A helical phenylalanine, lying near a beta strand and several acidic residues, was the most distinctive feature of the site. The target was a DUF3303 domain-containing protein from a Deltaproteobacteria bacterium, and the binder was a 90-residue miniprotein. All structures and binding effects here were a model's computed estimates, not measurements.

Target sequence: MLFHIQATHSYETCLANDPEKKKILRDALKSAEQKGVKIHNLVSSRPAHTLWMIVEAETFEAIDEMFEPIRAMTDAVINPVMALPAS

Starting binder: SSSSVSSAEEMMALLRAASGLTPEAFERVERLSAEGKPMVRDVGDYRVTIALLRDPRMLELAMKYGRPFSIITKGGKYYLATLRRKDEAQ

The two are predicted to dock like this:
Amino acid sequence: MLFHIQATHSYETCLANDPEKKKILRDALKSAEQKGVKIHNLVSSRPAHTLWMIVEAETFEAIDEMFEPIRAMTDAVINPVMALPAS
Amino acid sequence: SSSSVSSAEEMMALLRAASGLTPEAFERVERLSAEGKPMVRDVGDYRVTIALLRDPRMLELAMKYGRPFSIITKGGKYYLATLRRKDEAQ
């Protein structure tokens, strides 16, 4: 099952100048495959303080486990999506 | 027919119109959830339901019935928003 995730870090948890929080985020994303989440695309915009990803997982619980270390420092919208044929 | 929700952006616009996605809206969702009730709003031909996601099986039911949904995380909590046509909600 494919999901689109838009995750914005809160004003109080700005990651731009916080190497410890950046490491927590990076480690959470690196743990994705071990937790049953395949990240197909990962992009970011520093001016928007936003991370976008397309992920594949069999259950939402897998996504929840990946998100657990960063749940308090991000607000996210997670939508089920379908791939559209572009080419 | 031709009035179907056709994209994730259109779905999110409907959810924002229905709930506002404001801090006040989430506070109301939490109060209603403490009473075992979702927040319900009608927008045009659609009914939007928003509740705290307390049990992953709430999501399984939405998927089983093919209802458009979004999972919103705010303040470390999960919310399930579902959308369906009002003529199907009877």

Substitutions refer to the binder. The starting design, which the model could not place reliably on the target, served as the first lead.

## Design 1: F69K and Y78V

F69 in strand 3 and Y78 in strand 4 had no assignable contacts. At first look, replacing both aromatics seemed to hurt predicted binding. The placement stayed uncertain, so contacts offered no explanation.

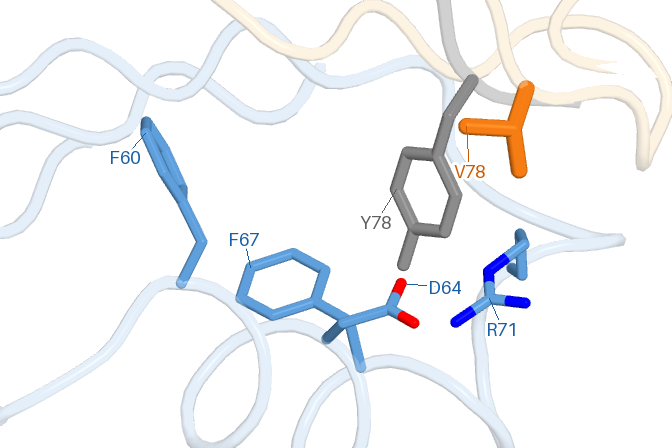
Y78V near target F60, D64, F67 and R71, with the old side chain gray, the new one orange and target residues blue. In every panel, a dashed line is a polar contact in that particular model; the text goes by what most predictions agree on, which may be fewer bonds.

## Design 2: A18D

A18, in helix 1, had no defined partner. With aspartate there, predicted affinity was about flat. The added charge did not settle the binder's position and was not kept.

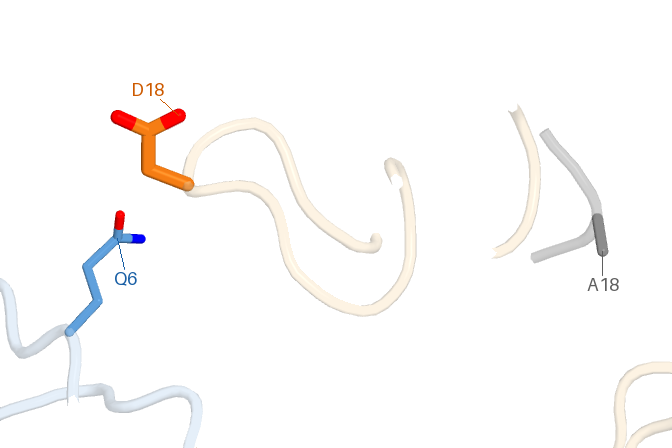
A18D near target Q6, with the old binder laid onto the new pose.

## Design 3: P56A and I71L

Neither P56 in helix 3 nor I71 in strand 3 had dependable contacts. Following these substitutions, the modelled complex was less stable. Docking remained unresolved, leaving the cause open.

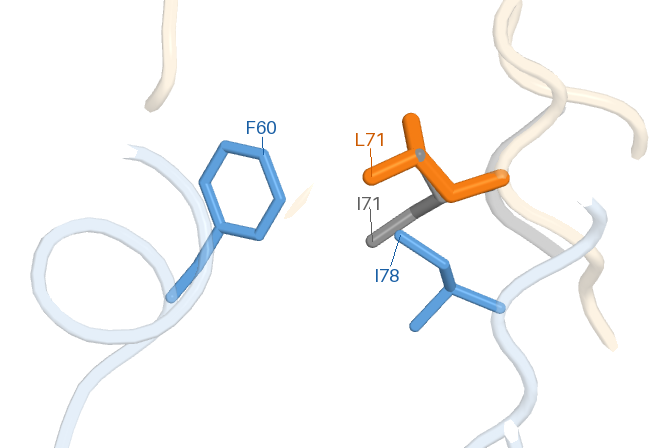
I71L near target F60 and I78.

## Design 4: L53M

L53 was a loop residue with no established contact. The modelled interface after L53M was plausibly as stable as before. The flexible methionine lay against target F60, but that was apparently not enough, and the lead stood.

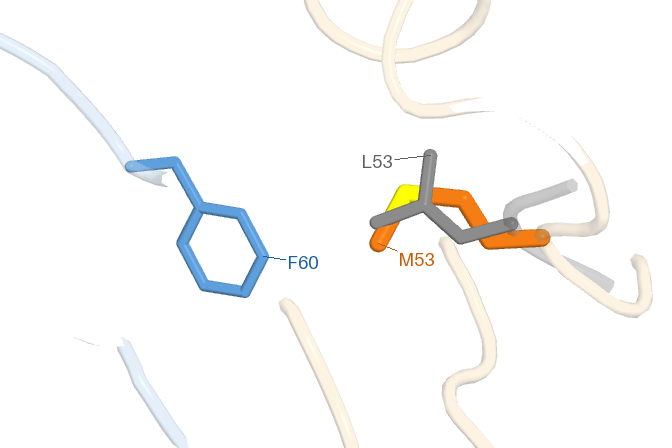
L53M near target F60.

## Design 5: P56E

P56, still without a known partner, became glutamate. The predicted outcome was no real change in binding. The binder's placement remained unclear, and proline stayed.

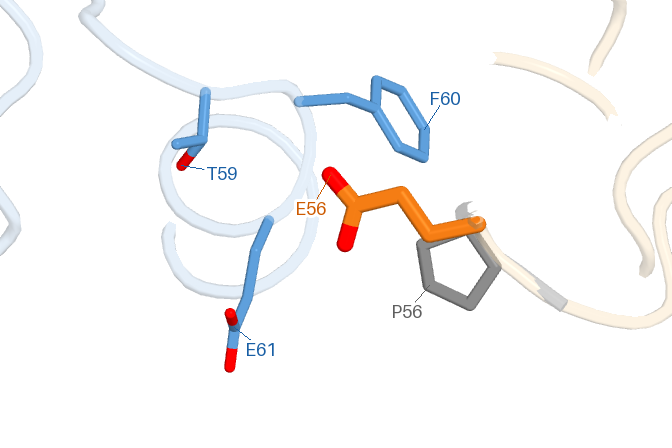
P56E near target T59, F60 and E61.

## Design 6: F69H and Y78F

F69 and Y78, their contacts still undefined, were exchanged for other aromatic residues. This seemed to hurt predicted binding. Keeping the rings did not avoid a loss, and no reliable pose emerged to show why.

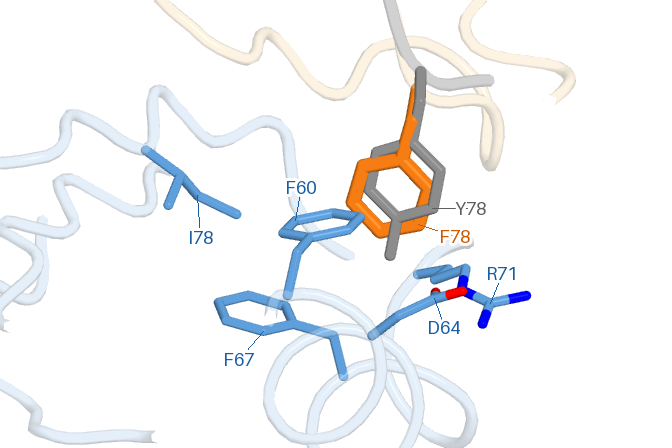
Y78F near target F60, D64, F67, R71 and I78.

## Design 7: S70A and T73I

S70 and T73 were small polar residues in strand 3, neither with a defined contact. Predicted affinity rose sharply, and this design became the current lead.

I73 nestled against target F67, R71, A76 and I78 and formed a backbone hydrogen bond with target A76. A70 only grazed target V77, I78 and N79. Binder I71 also made a backbone hydrogen bond with target I78, so the two proteins met strand to strand. Isoleucine keeps threonine's strand-favoring branch while replacing its hydroxyl with hydrocarbon, which probably suited this largely nonpolar patch. Neither substitution was tested alone, so the credit belonged to the pair.

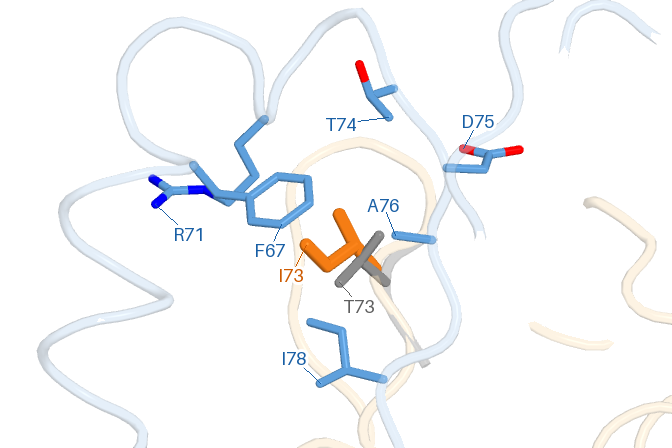
T73I near target F67, R71, T74, D75, A76 and I78.

## Design 8: M63E

M63, in helix 3, lightly brushed target M1. Following M63E, the modelled complex was much less stable, and methionine was retained.

Glutamate found no lasting partner. Binder P56 gained contact with target F60, but binder A8 lost target H4 and binder I73 lost target R71. Losing such a light contact hardly explained the drop. The charge may have disturbed the packing of helix 3 and shifted the binder.

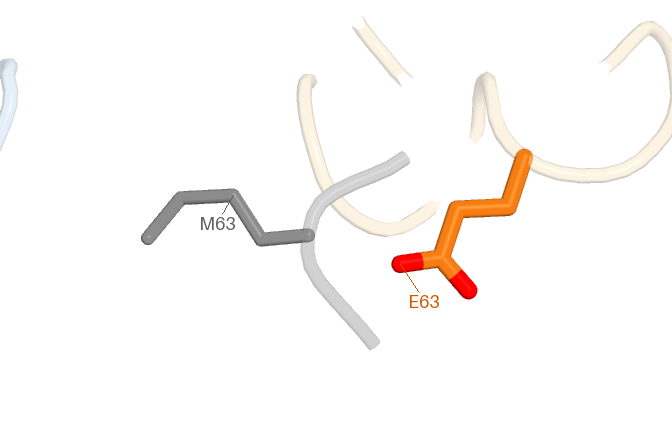
M63E, with the old binder laid onto the new pose and no target residue close enough to draw.

## Design 9: L59I and I71R

L59 in helix 3 and I71 both rested on target F60, and I71 paired with the backbone of target I78. The modelled interface was plausibly far less stable afterward. The binder lost its defined placement. A charge beside the phenyl ring was the likelier cause, although L59I could have contributed.

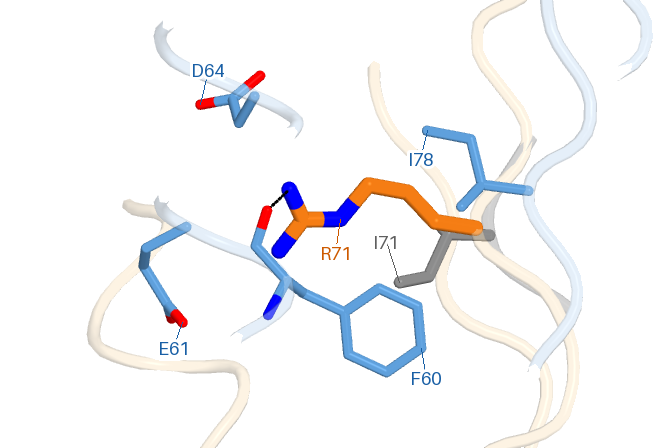
I71R near target F60, E61, D64 and I78.

## Design 10: I71P and G76S

I71 supplied packing and strand pairing, while the backbone of loop residue G76 hydrogen-bonded to target R71. The predicted outcome was a large loss of binding, with no dependable pose left. Proline lacks an amide hydrogen and fits strands poorly, so it probably disrupted the pairing. Serine may also have strained the loop.

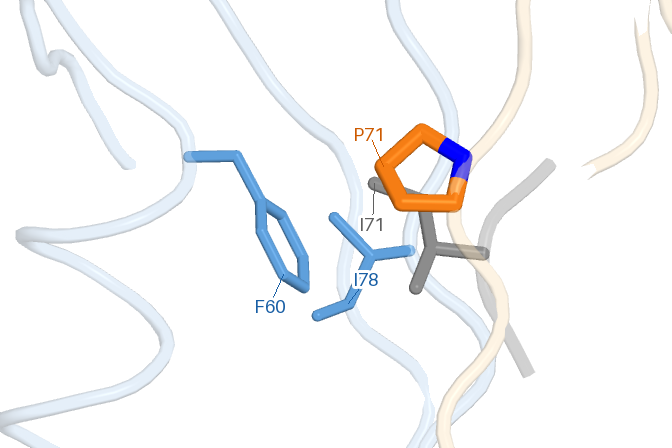
I71P near target F60 and I78.

## Design 11: L59F and K74F

L59 touched target F60, and K74 in strand 3 formed a salt bridge with target D75. Two phenylalanines seemed neutral for predicted binding and were not adopted.

F59 still met target F60. F74 lay against target D75 without the salt bridge, while binder G75 gained a backbone hydrogen bond to that aspartate. The loss and gain may have offset each other.

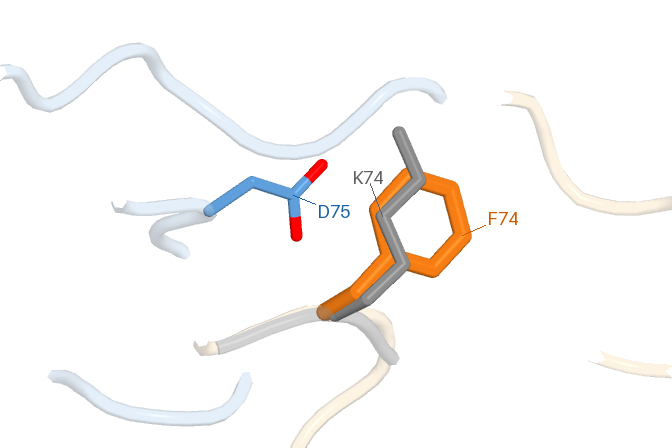
K74F near target D75.

## Design 12: Y78R

In the current lead, Y78 contacted target F60, D64 and R71 and hydrogen-bonded to D64. With arginine there, predicted affinity went up, and this became the new lead.

R78 formed a salt bridge with target D64. That charge pairing probably outweighed the lost aromatic packing and the nearby positive charge of target R71. The gain came even though binder L15 left target V77 and binder G76 lost its hydrogen bond to target R71.

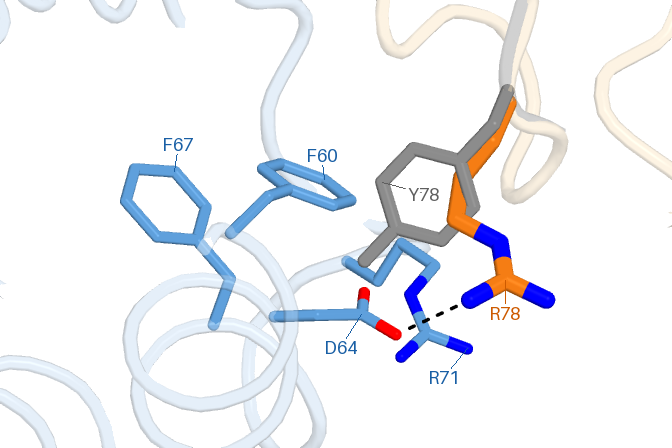
Y78R near target F60, D64, F67 and R71.

## Design 13: L59Y and I71W

L59 and I71 both lay against target F60, with I71 also bonded to target I78. Following this pair of enlargements, the modelled complex was less stable.

W71 kept the backbone bond and reached target F3, F60 and P80, and binder G75 gained a hydrogen bond to target D75. Y59, however, had no persistent contact. The two large rings may have competed for room around target F60.

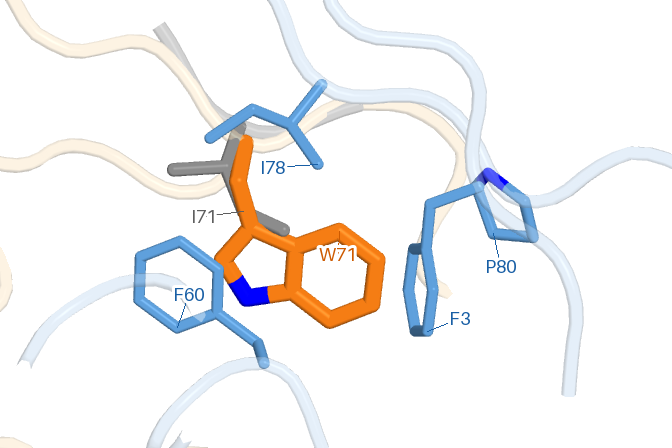
I71W near target F3, F60, I78 and P80.

## Design 14: S2P

S2, in the N-terminal loop, made no lasting contact. The modelled interface after S2P was plausibly as stable as before. Proline did not engage the target either, which likely explained the result, and serine stayed.

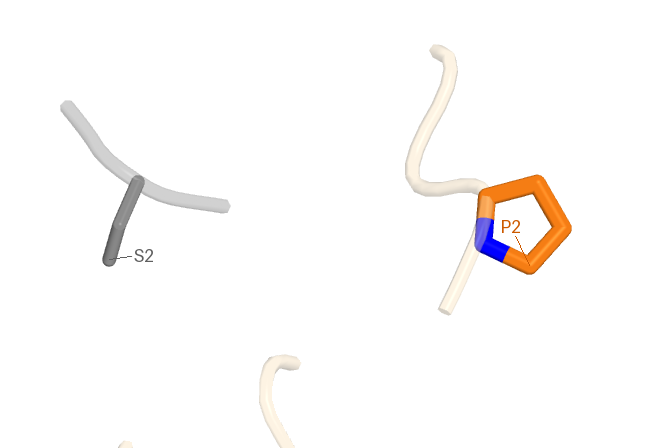
S2P, with the old binder laid onto the new pose and no target residue close enough to draw.

## Design 15: I71R and R78P

I71 contacted target F60 and I78, and R78 held the salt bridge to target D64. The predicted outcome was a large loss of binding. The model could no longer place the binder. Charge at a nonpolar contact, loss of the salt bridge and a proline in strand 4 were all plausible causes.

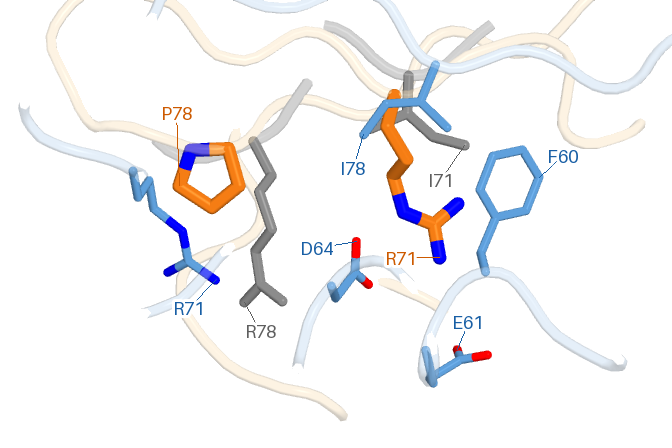
I71R and R78P near target F60, E61, D64, R71 and I78.

## Design 16: M39L and L59V

M39, in strand 1, had no stable target contact, while L59 touched target F60. The pair seemed to help predicted binding and was carried forward.

L39 still did not engage the target, and V59 stayed on target F60. Binder P56 gained contacts with target F60 and E61, and binder M11 with target P80. The smaller valine may have let helix 3 settle closer, though L39 could have helped through internal packing.

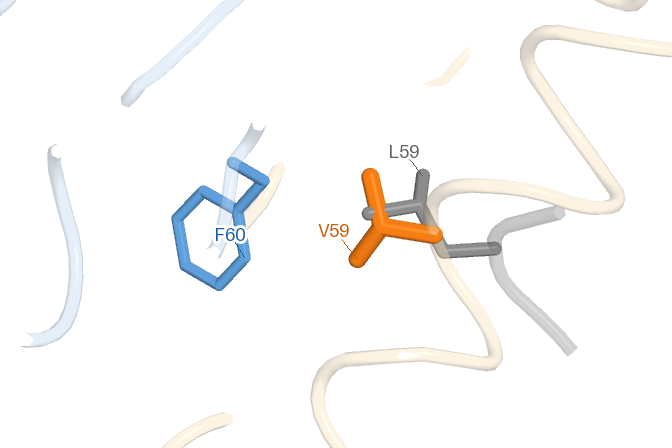
L59V near target F60.

## The resulting binder

Design 16 was the best overall, combining M39L, L59V, S70A, T73I and Y78R. Its predicted interface was confident, and its predicted binding was far better than the starting design's.

Final binder: SSSSVSSAEEMMALLRAASGLTPEAFERVERLSAEGKPLVRDVGDYRVTIALLRDPRMVELAMKYGRPFAIIIKGGKRYLATLRRKDEAQ

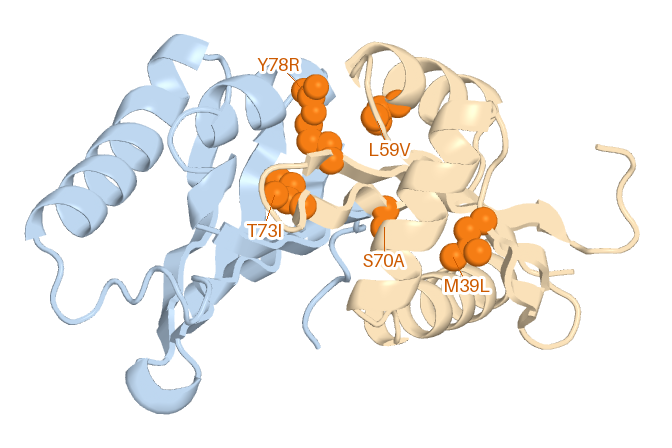
The final complex, with the target pale blue, the binder pale orange and side chains that differ from the start as orange spheres.

## What the target wanted

The predictions favored strand pairing supported by nonpolar side chains. Binder I71 and I73 bonded to the backbones of target I78 and A76 while covering target F60 and F67, respectively, with a small alanine at binder position 70. Compact binder residues P56 and V59 also lay on target F60. Binder F69 covered target F3 and P80, M63 met target M1, and M11 and L15 reached target N79.

Positive side chains suited two acidic spots: binder R78 paired with target D64, and binder K74 with target D75, although the latter appeared replaceable.

The predictions argued against glutamate at binder position 63, arginine or proline at 71, and large aromatics at 59 and 71 together. Every design that replaced I71 fared worse, but each carried a second substitution, so that warning remained an inference.